The target is a bacterial histidine kinase.

Target sequence: MRRALSVLMMTVGYRSIAFPRPEEFLEKYDPGQPGCLVLDVRMPEMSGLEVQQHLNRMGAMIPIILVTGHGDIPMAVQAMKDGAFDFLQKPFRDQDLLDRINGALKLDAKNRASVEKHAELKQRAESLTPREREVMSRVVDGQANKVIAIDLGLSERTVEIHRANVMDKMGARSIAHLVRMHLTLHGE

Starting minibinder: DSFLFVIFPNDGLNPKELKKIIKLGKKLLKVARELGFDEEAFKELFKAAREANPNFEKYFEEDQ

The predicted pose of the binder on its target:
């Protein structure tokens, strides 16, 4: 099975590394390396579910495709509940596996782009002064400049200056854009 | 018969070299199917593939 899968990956130009022991994968896992994971649900020392649990505890976002035997459907259902990308029941067709790998690699690329975007926004937010952060939070809450000025003990002119600096440092084109950036930063 | 594979998107080969690897993979798969994926036959096929294309090693790695 291992060599057959490796040759199949070559037919579409993908590199692959086989790990006979899942513990060695977990020790060598590089979250900076793009990819996806294809793993058997039943492995001698550590099940595919246990590998998934380890990756979830590490905060890993690598998409996981589980390969199941006939009696393993309940385990596949549990894996999907725990965030696996997909599963395949043995025996499977080559194209069915390739389609899932293609989808998983696409998701991995999207996830990595999202993480990079979040990190960039976080860096921009960290460049704000304490006053600019106070102004930003009130702008996002929909407060008018007059209200912000009263709350912070500032002139409206000073609030306008801070607001302009927030928009510039965050790279926001509009208040709606600033709100979306704030929601991205604060998770939901 | 258990396995764990990490699959990587293509990285670093130009389109011409990538096409050569894909052609080699298709030839290997065809021969491997005819031989029934016999382990000894695979060893000889992979030895010949290594000699034919220096990029082959990037596409077939095992840990241990």
């Amino acid at each position: 099975m291992r060599r057959a899968l490796s040759v199949l990956m070559m037919t579409v130009g993908y590199r692959s590394i086989a790990f006979p022991r899942p513990e060695e994968f977990l020790e060598k896992y590089d979250p900076g390396q793009p990819g996806c994971l294809v793993l058997d649900v039943r492995m001698p020392e550590m099940s595919g579910l246990e590998v998934q649990q380890h990756l979830n505890r590490m905060g890993a976002m690598i998409p996981i495709i589980l390969v199941t035997g006939h009696g393993d459907i309940p385990m596949a259902v549990q894996a999907m509940k725990d965030g696996a990308f997909d599963f395949l029941q043995k025996p499977f067709r080559d194209q069915d596996l390739l389609d899932r790998i293609n989808g998983a690699l696409k998701l991995d690329a999207k996830n990595r782009a999202s993480v990079e975007k979040h990190a960039e926004l976080k860096q921009r937010a960290e460049s704000l002064t304490p006053r600019e952060r106070e102004v930003m939070s009130r702008v996002v809450d929909g407060q008018a400049n007059k209200v912000i000025a009263i709350d912070l003990g500032l002139s409206e002119r000073t609030v306008e200056i801070h607001r302009a600096n927030v928009m510039d440092k965050m790279g926001a084109r509009s208040i709606a854009h600033l709100v979306r950036m704030h929601l991205t930063l604060h998770g939901e | 018969d258990s396995f764990l594979f990490v699959i990587f998107p293509n990285d670093g080969l130009n389109p011409k070299e990538l096409k050569k690897i894909i052609k080699l993979g298709k030839k290997l798969l065809k021969v491997a199917r005819e031989l029934g994926f016999d382990e000894e036959a695979f060893k000889e096929l992979f030895k010949a593939a290594r000699e034919a294309n220096p990029n082959f090693e990037k596409y077939f790695e095992e840990d241990q």

All structures and binding outcomes here are computational predictions, and none has been measured.

## Variant 1

Binder Phe5 touches target Arg2, Leu5, Ser6 and Ala18, while binder Asp63 pairs with target Lys28 near the like-charged Glu24. What follows from Phe5 to Leu and Asp63 to Val?

Prediction: The pair is beneficial and becomes the reference, the design to beat. The leucine keeps its backbone hydrogen bond to target Val38, and the valine rests against target Phe19 and Glu24. Relieving charge repulsion may outweigh the lost salt bridge.

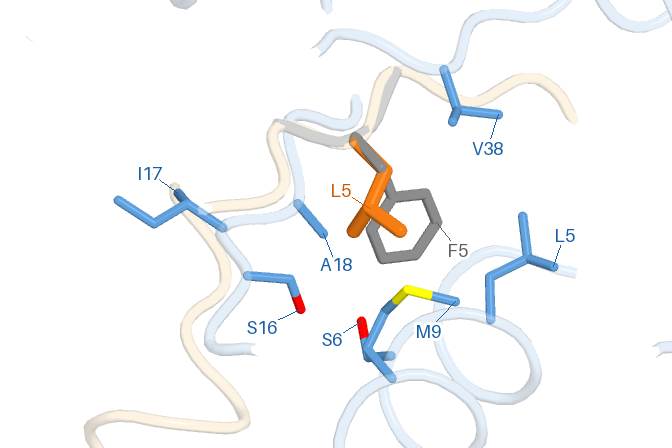
Phe5 to Leu, with the old side chain gray, the new one orange, and target residues including Leu5 and Ala18 blue. Each close-up shows one of several predicted models, with close polar atoms joined by dashes; a bond that most other predictions lack is treated as absent in the text.

## Variant 2

In the binder's first helix, Ile22 lies against target Thr11, Val12 and Gly13, and Leu24 against target Met10. How do Ile22 to Trp and Leu24 to Asp fare?

Prediction: They are strongly deleterious, and the binder cannot be placed reliably. Added bulk or a charge beside methionine could be responsible.

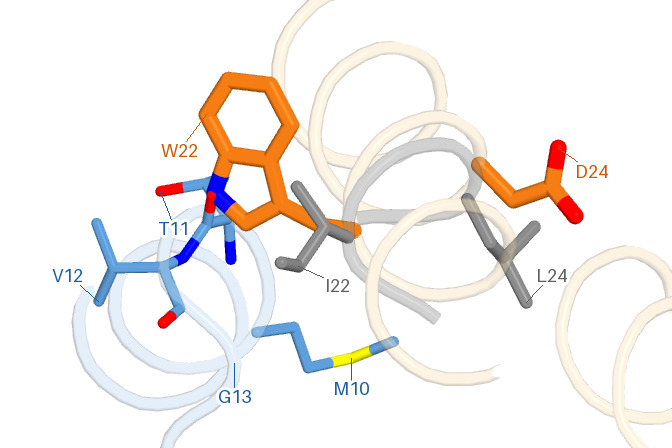
Ile22 to Trp and Leu24 to Asp, overlaid on the reference pose beside target Met10 through Gly13.

## Variant 3

Binder Leu24 touches target Met10, Phe37 touches target Ala4, and Glu61 pairs with target Arg15. What about Leu24 to Met, Phe37 to His and Glu61 to Asp?

Prediction: The set is neutral, so the reference stays. Met24 retains its contact and His37 only grazes target Met1. Asp61 loses the salt bridge but keeps backbone bonds to target Ser16 and Ala18, suggesting that the bridge is dispensable.

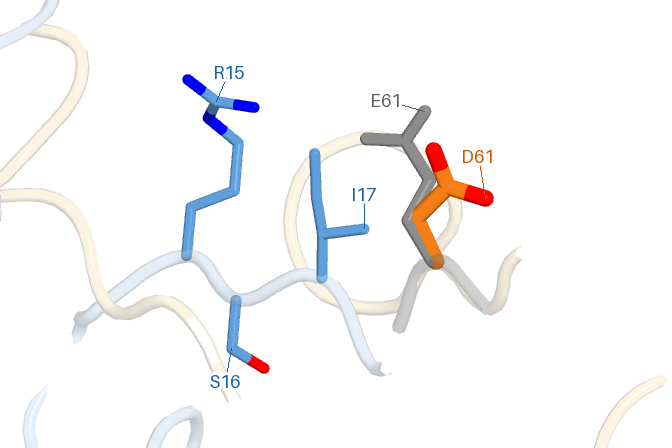
Glu61 to Asp beside target Arg15, Ser16 and Ile17.

## Variant 4

Binder Leu24 and Tyr59 both meet target Met10, and the tyrosine also covers target Gly13, Tyr14 and Arg15. What do Leu24 to Tyr and Tyr59 to Leu do?

Prediction: The effect is strongly deleterious, leaving no trustworthy bound model. Position 59 may need its ring, or position 24 may not accommodate one.

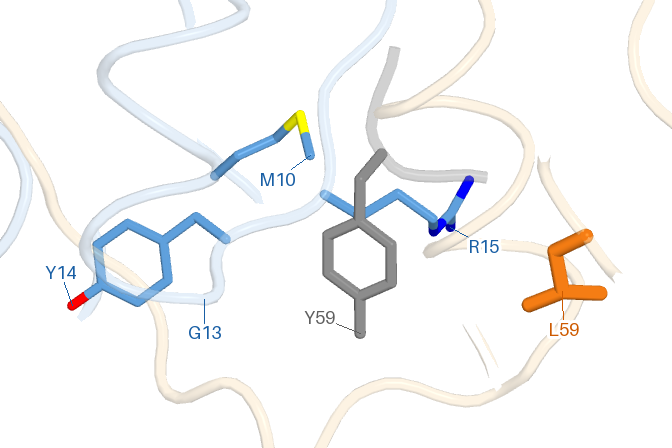
Tyr59 to Leu, overlaid on the reference pose near target Met10, Tyr14 and Arg15.

## Variant 5

Binder Phe3 nestles among target Leu5, Val38, Leu39 and Val67, while Phe56 touches target Met10. What comes of Phe3 to Tyr with Phe56 to Pro?

Prediction: This variant is strongly deleterious, and its placement is uncertain. The hydroxyl may suit the greasy site poorly, or proline may disrupt the binder's third helix.

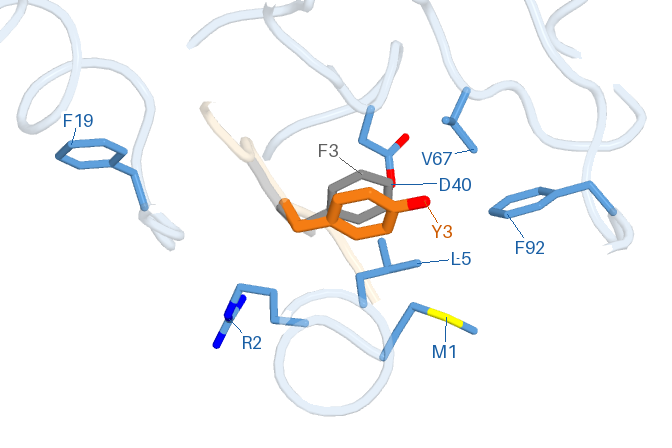
Phe3 to Tyr among target Leu5, Asp40 and Val67.

## Variant 6

Binder Val6 contacts target Phe19 and Phe25, and Leu18 contacts target Gly13. Do Val6 to Met and Leu18 to Gln matter?

Prediction: They are neutral and are not kept. Met6 trades target Phe19 for Gln33 and Leu37, while Gln18 hardly reaches the glycine. Gains and losses may cancel.

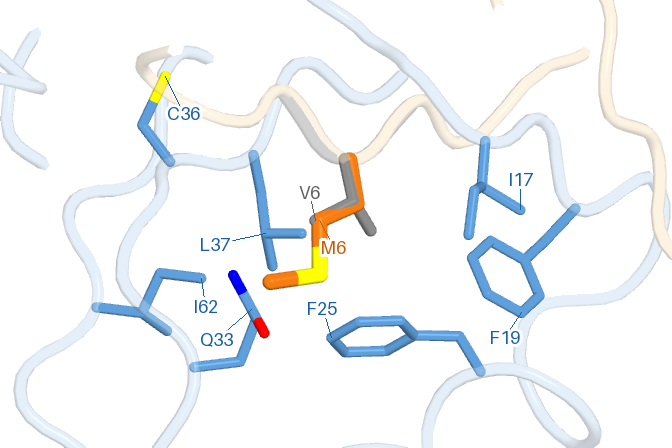
Val6 to Met near target Phe19, Phe25, Gln33 and Leu37.

## Variant 7

Along the binder's strand, Val6 meets those same phenylalanines, and Phe8 lies over target Arg15, Ser16, Ile17 and Gln33. How about Val6 to Lys and Phe8 to Met?

Prediction: Together they are beneficial, giving a new reference. Met8 preserves the ring's contacts, while Lys6 touches target Leu37 and hydrogen-bonds to target Gln33. Lysine's nonpolar stem and polar tip plausibly suit this mixed surface.

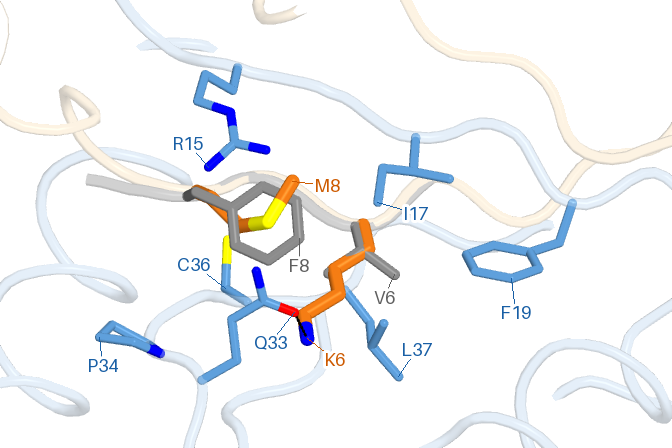
Val6 to Lys and Phe8 to Met near target Arg15, Gln33 and Leu37.

## Variant 8

Binder Asn10 grazes target Gly13, Ile22 covers target Thr11 through Gly13, and Lys43 has no steady partner. What happens with Asn10 to Asp, Ile22 to Arg and Lys43 to Asp?

Prediction: The combination is beneficial and carries forward. Asp10 stays peripheral, Arg22 keeps the old contacts, and Asp43 forms a salt bridge with target Arg3. That pairing is a likely contributor, though it is not tested alone.

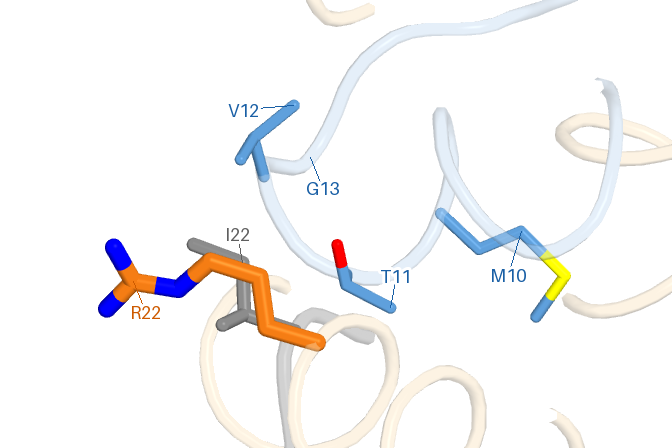
Ile22 to Arg beside target Thr11, Val12 and Gly13.

## Variant 9

Binder Phe3 fills the site around target Val38, and Glu61 makes backbone bonds to target Ser16 and Ala18. Where do Phe3 to Gln and Glu61 to Pro lead?

Prediction: The result is strongly deleterious. Gln3 keeps its backbone bond to target Asp40 but loses the packing. Pro61, which has no amide hydrogen, loses both backbone bonds, and binder Val63 loses its own. Either substitution could account for the damage.

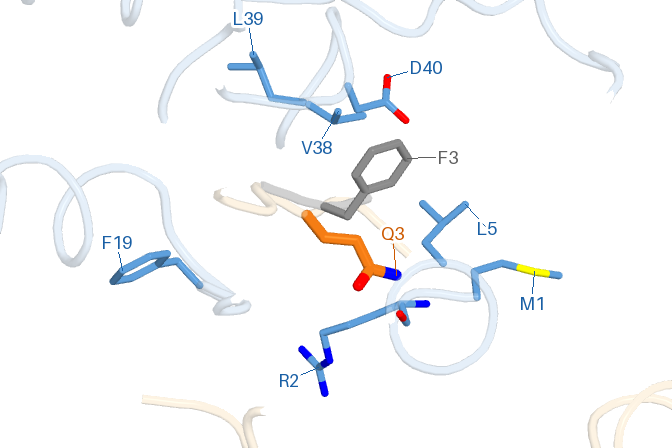
Phe3 to Gln among target Leu5, Val38, Leu39 and Asp40.

## Variant 10

Binder Asp11 pairs with target Arg15, and Tyr59 covers target Gly13 through Arg15. What is the effect of Asp11 to Glu and Tyr59 to Phe?

Prediction: It is neutral, and the reference stands. Both the salt bridge and the ring's contacts survive, so the hydroxyl appears unnecessary.

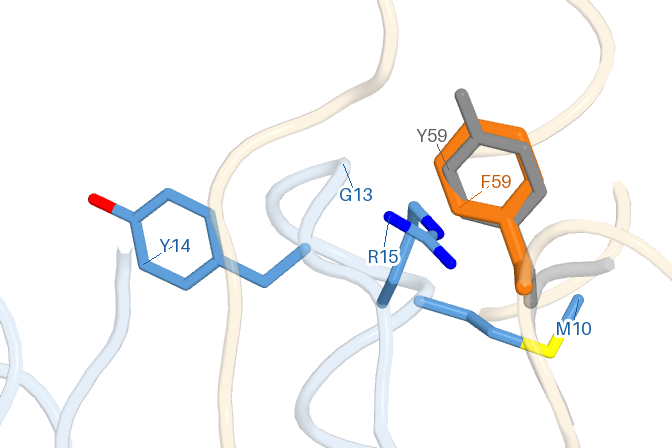
Tyr59 to Phe beside target Gly13, Tyr14 and Arg15.

## Variant 11

Binder Ile21 brushes target Met10, while Glu61 pairs with target Arg15. How does the design respond to Ile21 to Glu and Glu61 to Ile?

Prediction: These substitutions are strongly deleterious. Ile61 keeps its backbone bonds and loses the salt bridge, as Asp61 does in a neutral variant. Glu21 still only brushes the methionine. The contacts explain little, though a charge at position 21 might unsettle the binder's helix.

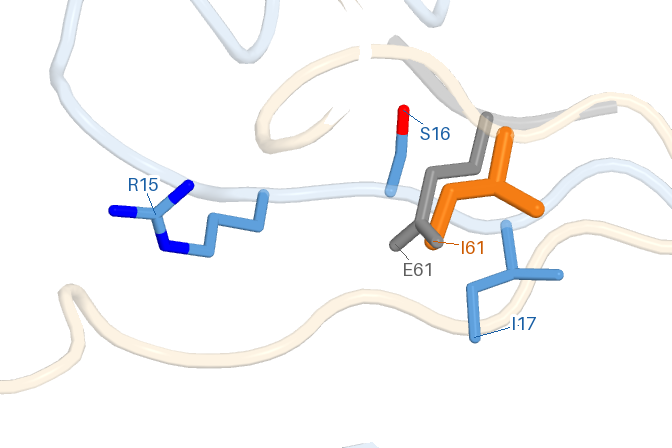
Glu61 to Ile beside target Arg15, Ser16 and Ile17.

## Variant 12

Binder Phe3 sits against target Leu5, Val38 and Val67, and Asp43 pairs with target Arg3. What results from Phe3 to Lys and Asp43 to Leu?

Prediction: The pair is deleterious. Lys3 makes only glancing contacts and loses its backbone bond, while Leu43 cannot form the salt bridge. Both losses probably count.

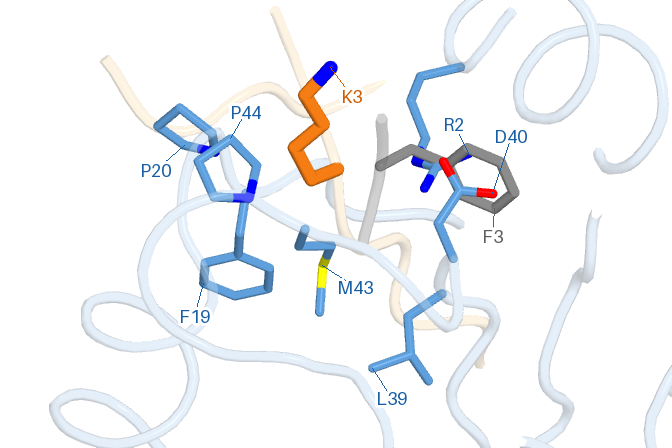
Phe3 to Lys near target Arg2, Leu39 and Asp40.

## Variant 13

Binder Asp11 engages target Arg15, and Leu28 touches target Met10. What should we expect from Asp11 to Trp and Leu28 to Trp?

Prediction: The outcome is strongly deleterious. Trp11 exchanges its salt bridge for hydrogen bonds to the backbone of target Gly13 and Tyr14, and Trp28 shifts to target Val7. Binder Leu18 and Leu29 lose contacts, suggesting that the bulk displaces their helix.

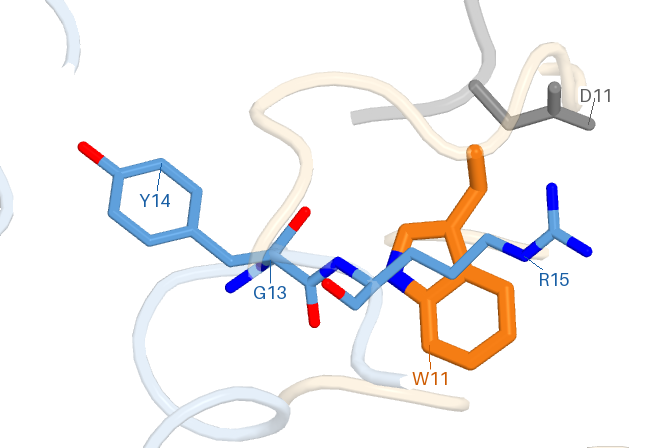
Asp11 to Trp beside target Gly13, Tyr14 and Arg15.

## Variant 14

Binder Gly25 lightly touches target Val7, Met10 and Thr11, while Lys47 has no lasting target contact. How do Gly25 to Ala and Lys47 to Glu compare with the reference?

Prediction: They are strongly deleterious. Ala25 presses on target Met10 and Thr11, and Glu47 pairs with target Arg3, but binder Leu24 and Leu28 leave the methionine. The added methyl may wedge the helices apart.

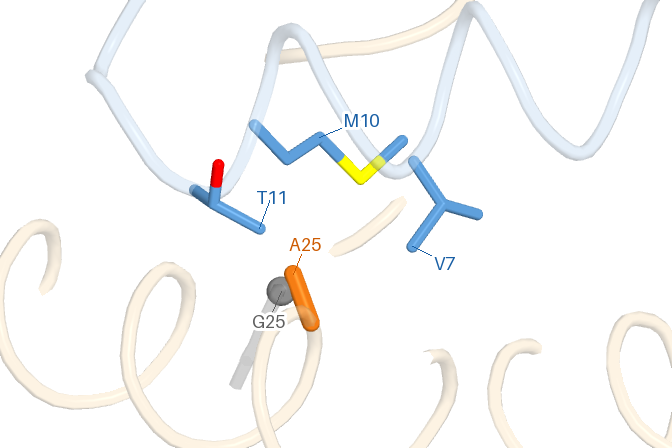
Gly25 to Ala facing target Val7, Met10 and Thr11.

## Variant 15

Binder Leu5 touches target Leu5, Ser16 and Ala18, Arg22 covers target Thr11 through Gly13, and Glu39 pairs with target Arg3. What about Leu5 to Ala, Arg22 to Glu and Glu39 to Arg?

Prediction: This set is strongly deleterious. Glu22 holds its contacts, but Ala5 keeps only its backbone bond and Arg39 finds no stable partner. Lost packing and a positive charge near target Arg3 are plausible causes.

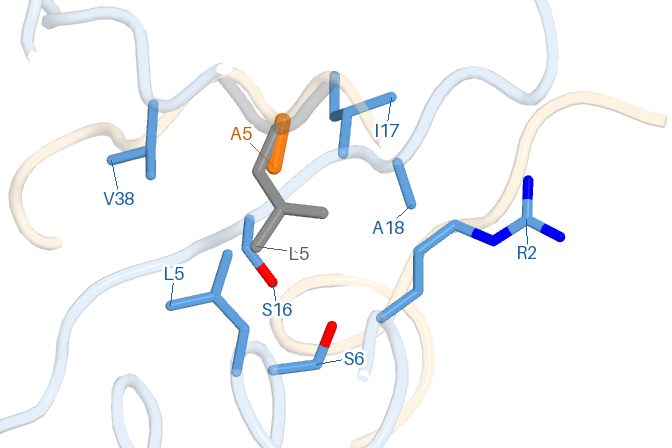
Binder Leu5 to Ala among target Leu5, Ser16, Ala18 and Val38.

## Variant 16

Binder Ile21 skims target Met10, and Phe56 rests on it. What do Ile21 to Val and Phe56 to Leu bring?

Prediction: The pair is beneficial and becomes the reference. Both positions keep their contacts, while binder Leu28 gains target Val7 and Leu29 gains target Leu8. Smaller nonpolar side chains may let the helices settle better.

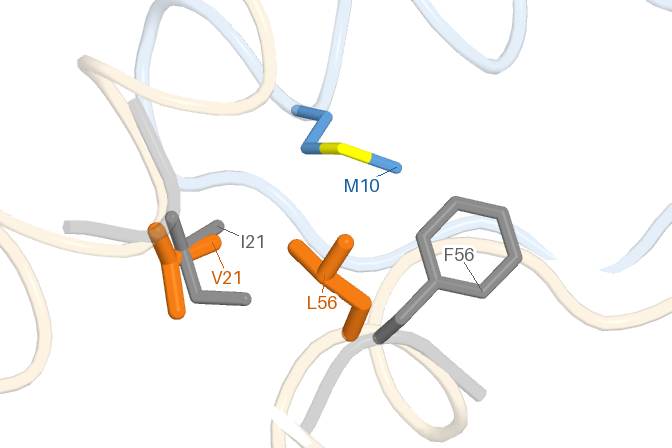
Phe56 to Leu and Ile21 to Val around target Met10.

## What the predictions favor

Variant 16 is the best design, predicted to be far better than the start. It combines the substitutions of variants 1, 7, 8 and 16.

Final sequence: DSFLLKIMPDDGLNPKELKKVRKLGKKLLKVARELGFDEEAFDELFKAAREANPNLEKYFEEVQ

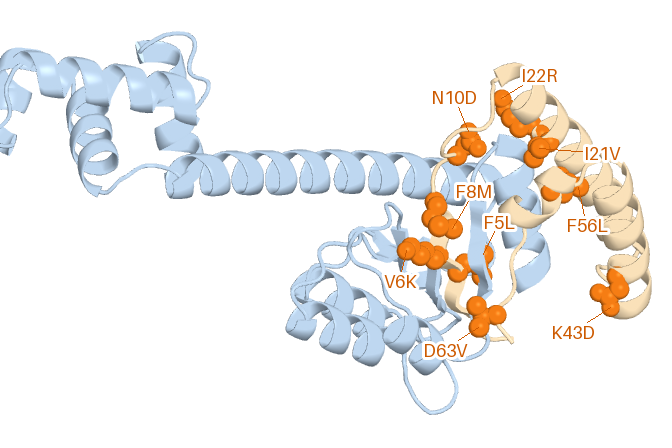
The final complex, with the target pale blue, the binder pale orange, and side chains that differ from the start as orange spheres.

Because the substitutions come in groups, preferences at single positions are inferences. The predictions favor a binder strand, positions 3 to 8, that hydrogen-bonds to target strands on both sides. Its preferred side chains are phenylalanine at 3, substantial nonpolar ones at 4, 5 and 7, and lysine at 6 alongside methionine at 8. Binder positions 61 and 63 add backbone pairing, with either acid accepted at 61 and valine favored at 63.

Against the target helix carrying Val7, Met10 and Thr11, the models favor binder glycine at 25 and moderately sized nonpolar residues at 21, 24, 28 and 56. They also favor an aromatic ring at 59 and acids facing target Arg3 and Arg15. They disfavor polar replacements at binder position 3, proline at 56 or 61, and extra bulk or acidic residues on the first helix's contact face.